Biochemist: The target is a HicB-like antitoxin domain-containing protein from unclassified Betaproteobacteria.

Target sequence: MDRPVVSLTAVFLKGKHGGYVGFVEELPNVNSQGQTIDEARDNLQRLAAVVFEEERAQSAELLEGKDVVREQFQVEIPRA

Starting antibody Fv, numbered sequentially along each chain: VH: EVQLQQSGPVLVKPGASVKISCKASGYNFTFGPIHWVRQSNGKSLEWIGRIIPRNSDTSYKHNFKDKASLTVDKSSSTAYMELHSLTSEDSAVYYCARLLLAYWGQGTTLTVSS VL: QAVVTQESALTTSPGETVTLTCRSSTGAITTDNYANWVQEKPDHLFTGLIAGTTTRIPGVPARFSGSLIGDKAALTITGAQTEDEAIYFCALRIKKNWVFGGGTKLTVL

A model of the two together, with the target as the first chain:
Amino acid sequence: MDRPVVSLTAVFLKGKHGGYVGFVEELPNVNSQGQTIDEARDNLQRLAAVVFEEERAQSAELLEGKDVVREQFQVEIPRA
Amino acid sequence: EVQLQQSGPVLVKPGASVKISCKASGYNFTFGPIHWVRQSNGKSLEWIGRIIPRNSDTSYKHNFKDKASLTVDKSSSTAYMELHSLTSEDSAVYYCARLLLAYWGQGTTLTVSS
Amino acid sequence: QAVVTQESALTTSPGETVTLTCRSSTGAITTDNYANWVQEKPDHLFTGLIAGTTTRIPGVPARFSGSLIGDKAALTITGAQTEDEAIYFCALRIKKNWVFGGGTKLTVL
């Protein structure tokens, strides 16, 4: 079964001591670094994946043993 | 960088209680659970329990319910595990971990000896 | 009561591909078990390698990969190196608990 995909915005900038810092603009707590943008991007994607997997695991804990209704929905993210 | 820094080694006598700290940085402290694990005799790993810092919700493996008490201090981004009524069988290295079990503290050695 | 089983020891050579496996007494491992692979090196140094079955943790070398193979979770080291000599634990989320395997001692000769 294919994994769900979410489109997010990655931002990269040069670090103070060389290399690059990357973060998810919508979730800036999710951040990483690397010596190149490619490395920082890869690390950022991997950290984000772990964050989403952890949230799924917590959701599964809440739903254990319950009858649930699931539906897909979409939300437009408001502009600042 | 996600980091977990634990308090230093502890030597205590049987019957004592101890409190081990785990200071988190590089990731929002209130996101997701902090897990506690021990390694006895340098071999087996046992999951003890977890605490969700946002609401202090705890869950323990059955055999640790009366042994361990998990708390957090959100203002210092620190999780705590208190271990009660210690015996020599509680001698182990204790770890905190987070983001599933991706990031681990350096461990806190607990020695219970008379 | 769940038991997670790993090979007790495996031997490989530099450059070889080796696969470590992890099995659950409760049934086939799925992505809902969130398999984690953790490396232990001297002196009690634990490093997460793989989380959530397949996700390689930032900073972990690309030679490490996680997968499901049949009913088992697997850690594959493609092109093993001498510094990969270590003990490898899998951990599975089973209901609300995490259950560790006994660990696999990997020797690289």
């Amino acid at each position: 079964m294919d994994r769900p995909v979410v489109s997010l915005t990655a931002v990269f900038l040069k670090g103070k001591h060389g290399g690059y810092v990357g973060f998810v603009e919508e979730l800036p707590n999710v951040n990483s670094q690397g010596q190149t943008i490619d490395e920082a991007r890869d690390n950022l994607q991997r950290l984000a994946a772990v964050v989403f997997e952890e949230e799924r695991a917590q959701s599964a804990e809440l739903l254990e043993g319950k009858d649930v209704v699931r539906e897909q929905f979409q939300v437009e993210i408001p502009r600042a | 960088e996600v980091q977990l820094q634990q308090s230093g080694p502890v030597l205590v006598k049987p019957g004592a209680s101890v409190k081990i700290s785990c200071k988190a940085s590089g990731y929002n402290f209130t996101f997701g659970p902090i897990h506690w694990v021990r390694q006895s005799n340098g071999k087996s790993l046992e999951w003890i329990g977890r605490i969700i810092p946002r609401n202090s919700d705890t869950s323990y493996k059955h055999n640790f319910k009366d042994k361990a008490s998990l708390t957090v201090d959100k203002s210092s981004s620190t999780a705590y595990m208190e271990l009660h009524s210690l015996t020599s069988e509680d001698s182990a290295v204790y770890y905190c971990a987070r983001l599933l079990l991706a990031y681990w503290g350096q461990g806190t050695t607990l020695t219970v000896s008379s | 009561q769940a038991v997670v089983t790993q090979e007790s020891a495996l031997t490989t050579s530099p450059g070889e591909t080796v696969t470590l496996t992890c099995r659950s007494s409760t049934g086939a491992i799925t992505t809902d078990n969130y398999a984690n692979w953790v490396q232990e090196k001297p002196d009690h140094l634990f490093t997460g390698l793989i989380a959530g079955t397949t996700t390689r943790i930032p900073g972990v070398p690309a030679r490490f990969s996680g997968s499901l193979i049949g009913d088992k979770a697997a850690l594959t080291i493609t092109g093993a190196q001498t510094e990969d000599e270590a003990i490898y634990f899998c951990a599975l989320r089973i209901k609300k608990n995490w259950v560790f395997g006994g660990g696999t001692k990997l020797t690289v000769l």

Structural biologist: The structures and binding effects are all computed rather than measured, and they may be mistaken.

Biochemist: Does heavy p.Gly26Glu/light p.Thr55Ala reduce affinity for the target?

Structural biologist: No, predicted affinity seems steady. Heavy Glu26 finds no stable partner. Light Thr55 packs against target Arg46 and Val50, whereas alanine only grazes Ala49 and Val50. Those lost contacts appear to cost little, and the starting design stays.

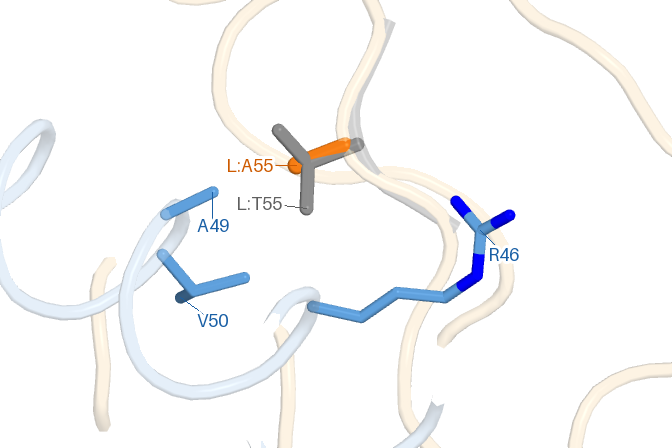
Light p.Thr55Ala near target Arg46, Ala49 and Val50, with the old side chain gray, the new one orange and target residues blue. Each close-up shows one of several predicted models, with close polar atoms joined by dashes; only those that persist from model to model count as bonds in the text.

Biochemist: What happens to binding with heavy p.Asn28Gln/p.Ile52Leu?

Structural biologist: Predicted binding stays put. Heavy Gln28 rests against target Asn29 as the asparagine does, and heavy position 52 just brushes target Gln58 with either side chain. Both swaps conserve the chemistry, and neither is kept.

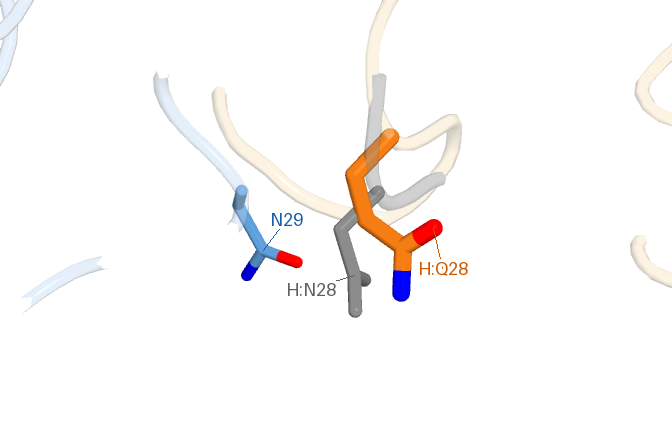
Heavy p.Asn28Gln beside target Asn29.

Biochemist: Rank light p.Thr31Lys/p.Asp32Gly against the best design so far.

Structural biologist: The starting design is predicted to bind more strongly. Light Thr31 makes only glancing contact with target Arg56, and lysine there brings a positive charge close to target Arg3. Light Gly32 gives up the aspartate's salt bridge to target Arg56. Both changes plausibly suit this basic patch poorly.

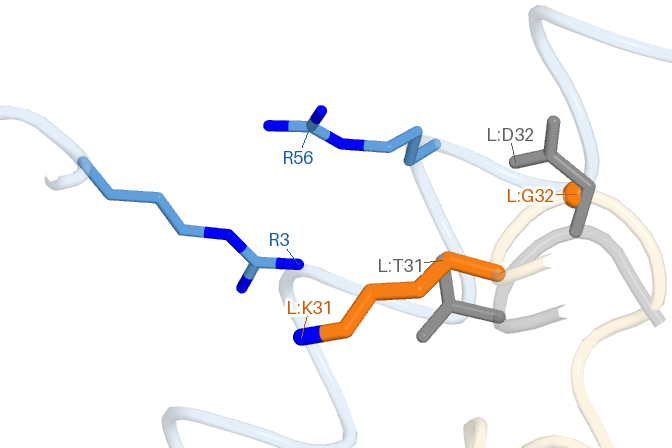
Light p.Thr31Lys/p.Asp32Gly with target Arg3 and Arg56.

Biochemist: Does light p.Thr55Val/p.Arg56Glu weaken binding?

Structural biologist: No, predicted affinity increases. Light Arg56 sits against target Arg46, positive beside positive, while glutamate keeps the packing and forms a salt bridge. Light Val55 packs on target Ala49 and Val50, a nonpolar match. Backbone hydrogen bonds also appear, from light Ile57 and Val60 to target Arg46 and from light Gly59 to target Asn43. Relieving the repulsion may let this stretch settle closer. Both mutations are carried forward.

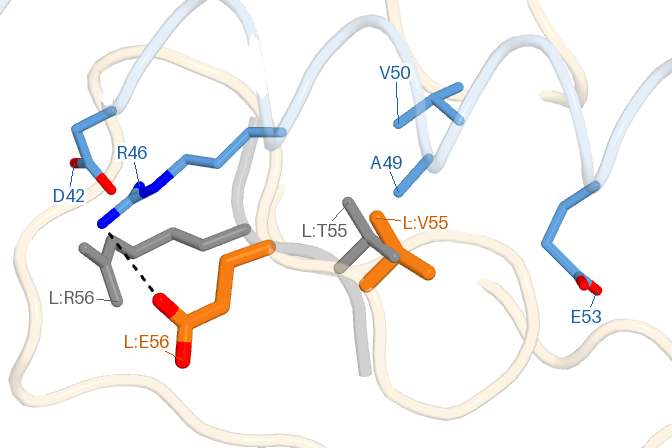
Light p.Thr55Val/p.Arg56Glu among target Arg46, Ala49 and Val50.

Biochemist: Suppose light p.Tyr34Lys/p.Lys96Gly goes in next. What happens?

Structural biologist: Predicted binding decreases, so the pair is dropped. Light Tyr34 packs on target Arg56 and Ala57 and hydrogen bonds to that arginine. Lysine reaches target Glu53 for a salt bridge, but also sits near Arg56, which loses its bridge to light Asp32. Light Gly96 gives up the lysine's packing on target Glu61 and Glu64. Either loss could matter.

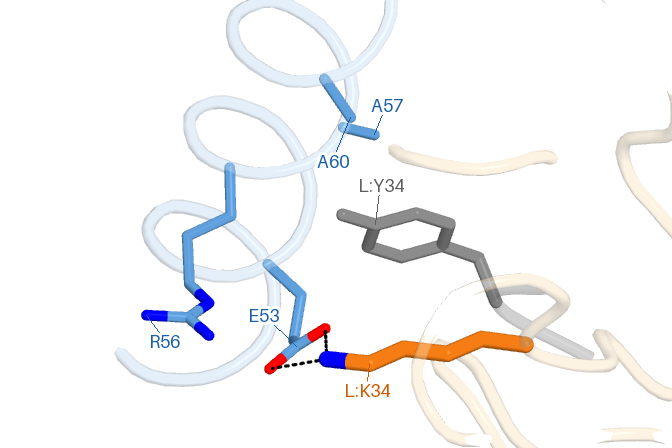
Light p.Tyr34Lys near target Glu53, Arg56 and Ala57.

Biochemist: Which binds more strongly, heavy p.Leu101Pro/light p.Glu56Arg or the best design so far?

Structural biologist: The best design so far, by a wide predicted margin. Light Arg56 again confronts target Arg46, and the salt bridge and three nearby backbone hydrogen bonds vanish. Heavy position 101 has no steady target contact either way, though proline could also disturb its loop.

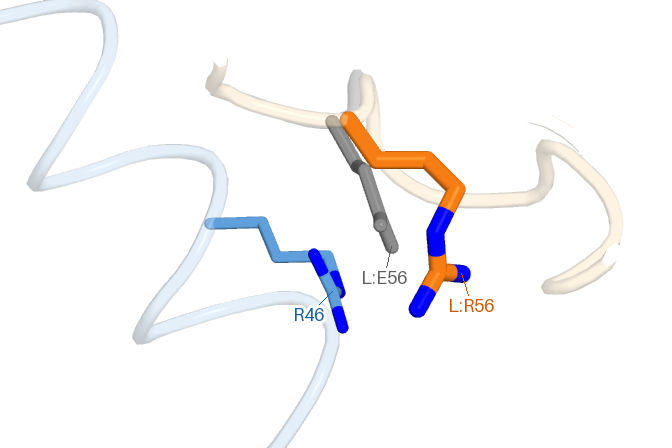
Light p.Glu56Arg beside target Arg46.

Biochemist: Does heavy p.Pro33Thr/light p.Pro58Tyr reduce affinity?

Structural biologist: Yes, predicted affinity falls sharply. Heavy Pro33 packs on target Glu54 and Gln58, and threonine hydrogen bonds to them instead. Light Pro58 nestles against target Asn43, Arg46 and Leu47, but tyrosine keeps only Asn43, and light Gly59 loses its hydrogen bond. The prolines may supply a shape that the new contacts cannot replace, so both stay.

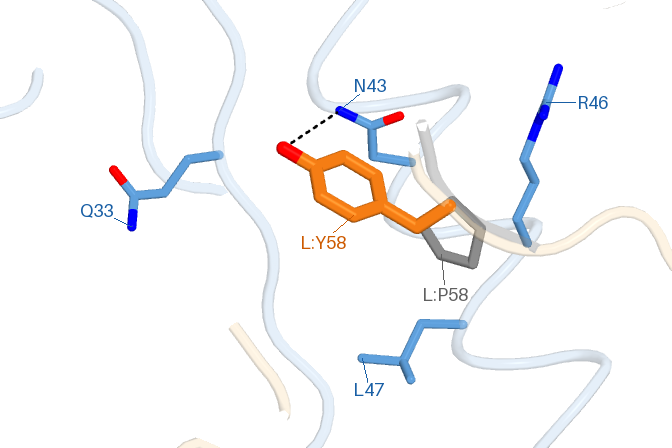
Light p.Pro58Tyr with target Asn43, Arg46 and Leu47.

Biochemist: What does light p.Thr31Glu/p.Ala51Met do to binding?

Structural biologist: Predicted binding decreases greatly, and the variant is set aside. Light Glu31 trades threonine's backbone hydrogen bond to target Arg56 for a salt bridge with Arg3. Light Ala51 packs on target Val50, and methionine extends to Glu53 too. Meanwhile heavy Pro33 and Leu99 lose contacts with target Glu54, and heavy Leu100 with Glu53. The added bulk may be nudging the target helix away from the heavy chain.

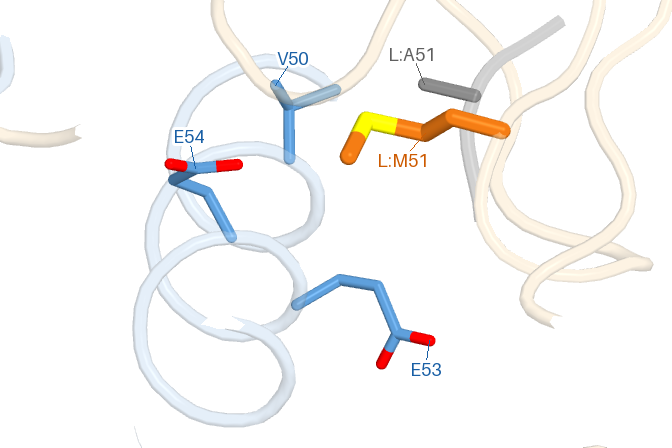
Light p.Ala51Met near target Val50, Glu53 and Glu54.

Biochemist: How does heavy p.Tyr27Phe/light p.Thr31Asp rank against the best design so far?

Structural biologist: The variant appears stronger in the prediction, and both mutations are kept. Light Asp31 bridges to target Arg3 while retaining the backbone hydrogen bond to Arg56, a combination glutamate misses. Heavy Phe27 keeps tyrosine's packing on target Val51 but leaves Asn29, and heavy Phe31 shifts from Asn29 onto target Val51, Glu54 and Glu55. Either chain could account for the gain.

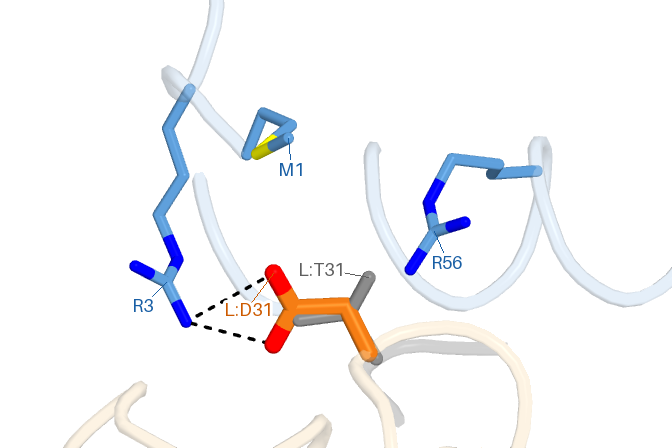
Light p.Thr31Asp with target Arg3 and Arg56.

Biochemist: Does heavy p.Leu100Gly/light p.Glu56Arg lower affinity?

Structural biologist: Yes, predicted affinity drops steeply, so neither is kept. Heavy Gly100 retains the backbone hydrogen bond to target Glu54 but loses leucine's packing there. Light Arg56 once more replaces attraction to target Arg46 with repulsion. Both variants restoring this arginine fare badly, although each carries a second mutation.

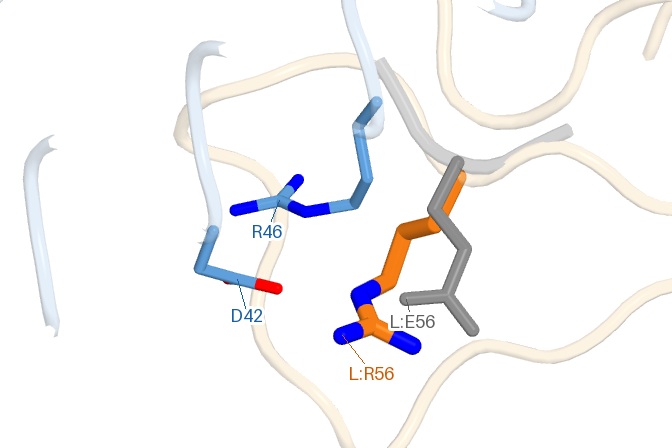
Light p.Glu56Arg next to target Asp42 and Arg46.

Biochemist: And if heavy p.Ser59Ile/light p.Ile57Val is introduced?

Structural biologist: Predicted binding increases, making this the best design so far. Heavy Ser59 has no lasting contact, whereas isoleucine packs on target Glu61, presumably along its carbon stem. Light Val57 keeps the isoleucine's backbone hydrogen bond to target Arg46. Light Tyr34 and Ala51 gain packing on target Glu53 and Val50, respectively. The extra packing may outweigh heavy Asp57 now lying near the like-charged target Glu61.

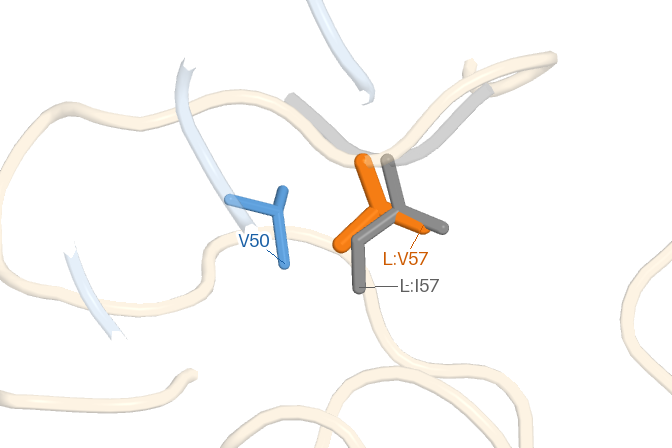
Light p.Ile57Val near target Val50.

Biochemist: Rank light p.Ala51Met/p.Pro58Ile against that design.

Structural biologist: The best design so far is predicted to bind more strongly. Light Met51 only skims target Val50, where alanine packs. Light Ile58, like the tyrosine earlier, holds target Asn43 but loses Arg46 and Leu47, and light Gly59 again loses its hydrogen bond. Fit seems to matter more here than hydrophobic bulk.

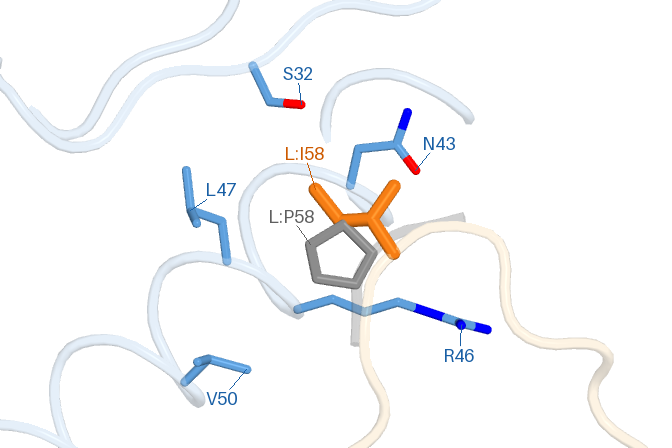
Light p.Pro58Ile with target Asn43, Arg46 and Leu47.

Biochemist: Does heavy p.Leu99Gln/light p.Tyr34Trp cost any affinity?

Structural biologist: Yes, a great deal in the prediction, so it is dropped. Heavy Gln99 packs on target Val50, which leucine only brushes here, but that puts a polar group against a nonpolar one. Light Trp34 still packs on target Arg56, Ala57 and Ala60, yet its hydrogen bonds go to Glu53 instead of Arg56. Heavy Ile59 also leaves target Glu61, suggesting a wider shift.

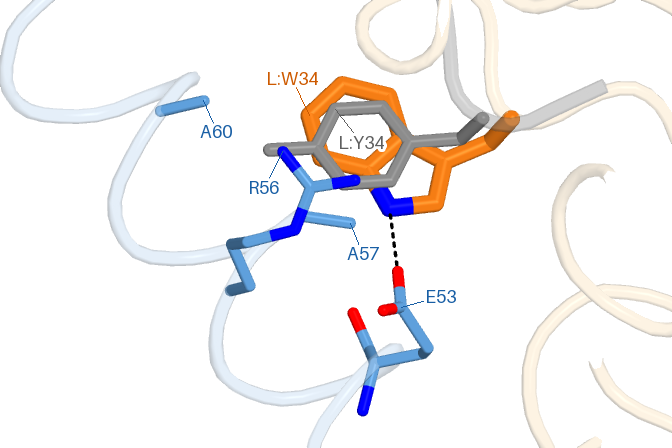
Light p.Tyr34Trp among target Glu53, Arg56, Ala57 and Ala60.

Biochemist: What happens to binding with heavy p.Leu100Lys/light p.Arg93Tyr?

Structural biologist: Predicted binding decreases markedly, and neither is kept. Heavy Leu100 packs on target Glu53 and Glu54, and lysine adds a salt bridge to Glu54. Light Tyr93 swaps arginine's hydrogen bond to the backbone of target Ala57 for one to Glu64. Heavy Pro33, heavy Ile59 and light Ala51 all lose packing. The new bridge may not repay that, or the cost of shedding lysine's water.

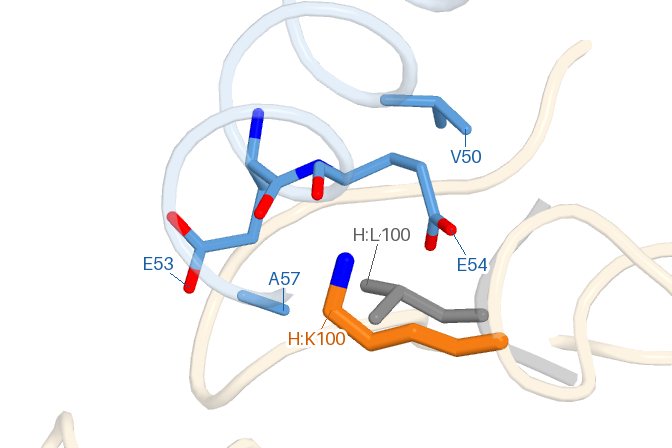
Heavy p.Leu100Lys near target Glu53 and Glu54.

Biochemist: Which is stronger, heavy p.Ile52Leu/light p.Tyr34Lys or the best design so far?

Structural biologist: The prediction favors the best design so far. Heavy position 52 remains marginal, grazing target Gln58 instead of Glu61. Light Lys34 again bridges to target Glu53, but loses tyrosine's hydrogen bonds to Arg56 and sets a like charge beside it. Light Asp31 and Asp32 lose their bonds to that arginine too. Since heavy Leu52 is tolerated in an earlier variant, the lysine is the likelier cause.

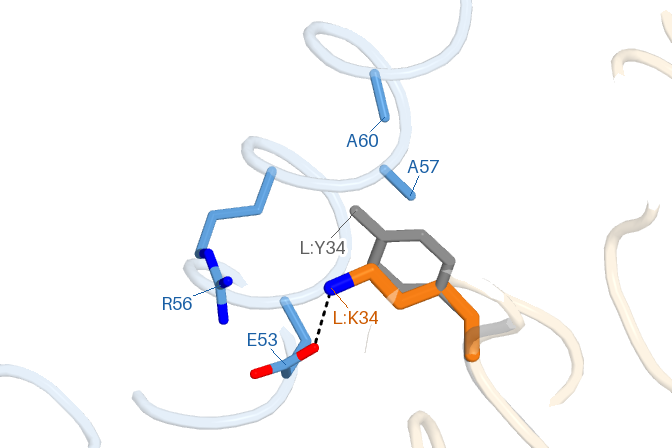
Light p.Tyr34Lys beside target Glu53, Arg56 and Ala57.

Biochemist: Does heavy p.Phe27Pro/light p.Gly52Glu reduce affinity?

Structural biologist: Yes, predicted affinity decreases substantially, and the pair is discarded. Heavy Pro27 touches target Asn31 in place of Val51, and heavy Phe31 loses its packing on the target helix. Light Gly52 hardly meets target Glu53, whereas glutamate presses a like charge against it while bridging to Arg3. Lost aromatic packing and repulsion could both contribute.

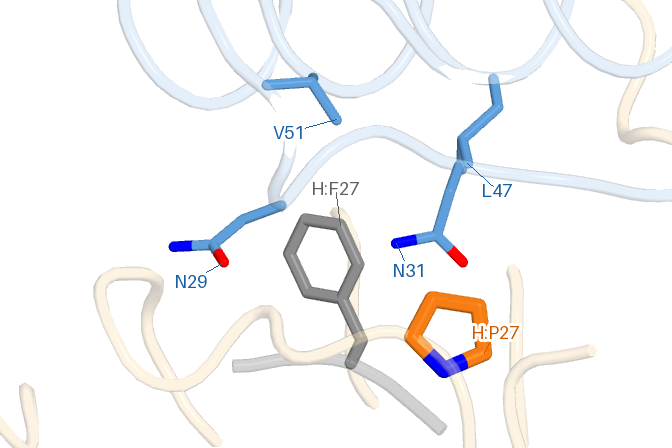
Heavy p.Phe27Pro with target Asn31 and Val51.

Biochemist: Suppose heavy p.Phe31Gln/p.Arg50Gln is introduced. How does binding respond?

Structural biologist: Predicted binding decreases, so both original residues stay. Heavy Gln31 offers a hydrogen bond to target Glu55 in place of the ring's packing on Val51, Glu54 and Glu55. Heavy Gln50 turns a salt bridge with target Glu61 into a neutral hydrogen bond. Light Arg93 picks up a bridge to that glutamate, apparently without making up the difference.

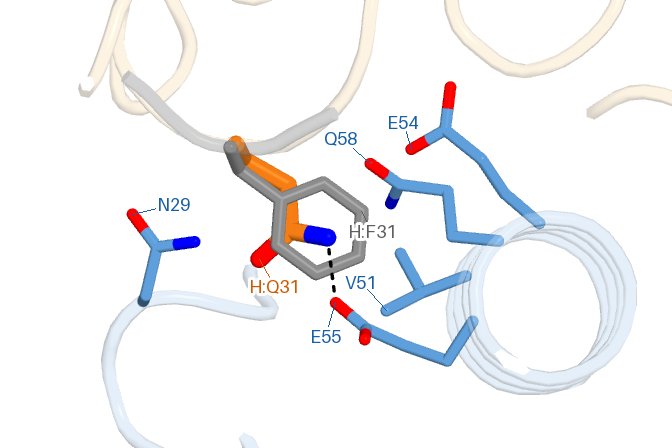
Heavy p.Phe31Gln near target Val51, Glu54 and Glu55.

Biochemist: Rank heavy p.Phe27Trp/light p.Ala51Leu against the best design so far.

Structural biologist: The best design so far is predicted to bind far more strongly. Heavy Trp27 keeps target Val51 and adds Asn29, Val30 and Leu47. Light Leu51 packs on target Val50 as alanine does, while light Arg93 loses its hydrogen bond to target Ala57. These contacts don't explain so large a drop, though every variant enlarging light Ala51 fares worse.

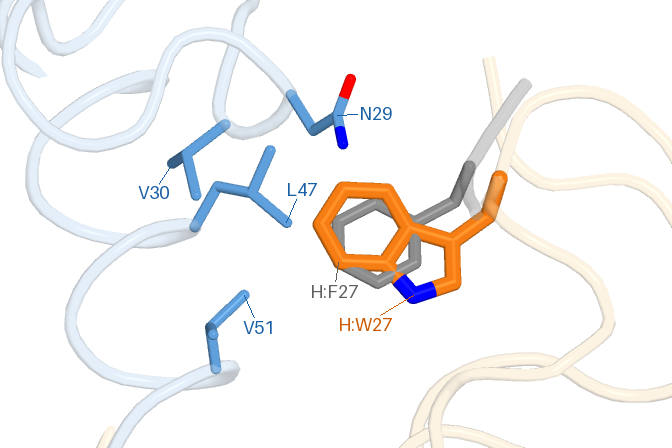
Heavy p.Phe27Trp among target Asn29, Val30, Leu47 and Val51.

Biochemist: Which design is best overall?

Structural biologist: The one carrying heavy p.Tyr27Phe/p.Ser59Ile and light p.Thr31Asp/p.Thr55Val/p.Arg56Glu/p.Ile57Val. It is predicted to bind far better than the start, with a confidently modelled interface.

Its sequence is: VH: EVQLQQSGPVLVKPGASVKISCKASGFNFTFGPIHWVRQSNGKSLEWIGRIIPRNSDTIYKHNFKDKASLTVDKSSSTAYMELHSLTSEDSAVYYCARLLLAYWGQGTTLTVSS VL: QAVVTQESALTTSPGETVTLTCRSSTGAITDDNYANWVQEKPDHLFTGLIAGTTVEVPGVPARFSGSLIGDKAALTITGAQTEDEAIYFCALRIKKNWVFGGGTKLTVL

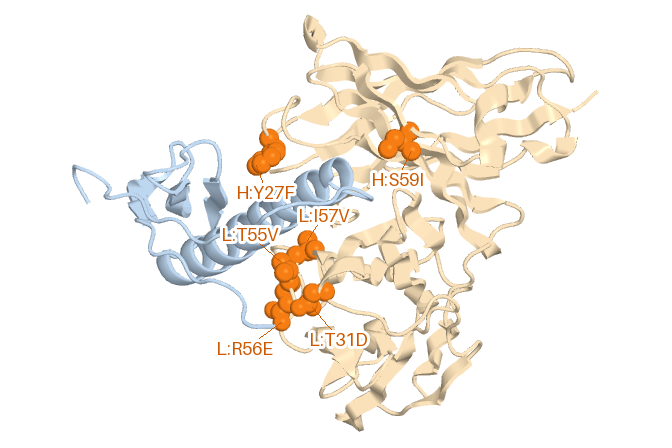
The final complex, with the target pale blue, the binder pale orange and side chains that differ from the start as orange spheres.

Biochemist: So what does this target want from a binder?

Structural biologist: The mutations come in pairs, so individual roles are inferred. The predictions favor acidic partners for its arginines: light Glu56 for target Arg46, light Asp31 for Arg3 and light Asp32 for Arg56, with light Tyr34 also packing and hydrogen bonding there. Target Glu61 suits the charge of heavy Arg50 and the packing of heavy Ile59.

Along the target helix, they favor well-fitted nonpolar side chains: light Pro58 at Asn43, Arg46 and Leu47, light Val55 and a small light Ala51 at Val50, heavy Phe27 and Phe31 at Val51, and heavy Pro33 and Leu100 at Glu54.

They disfavor positive charges beside the target's arginines, extra bulk at light 51, replacing light Pro58 or Tyr34, and salt bridges gained at the expense of existing packing and hydrogen bonds.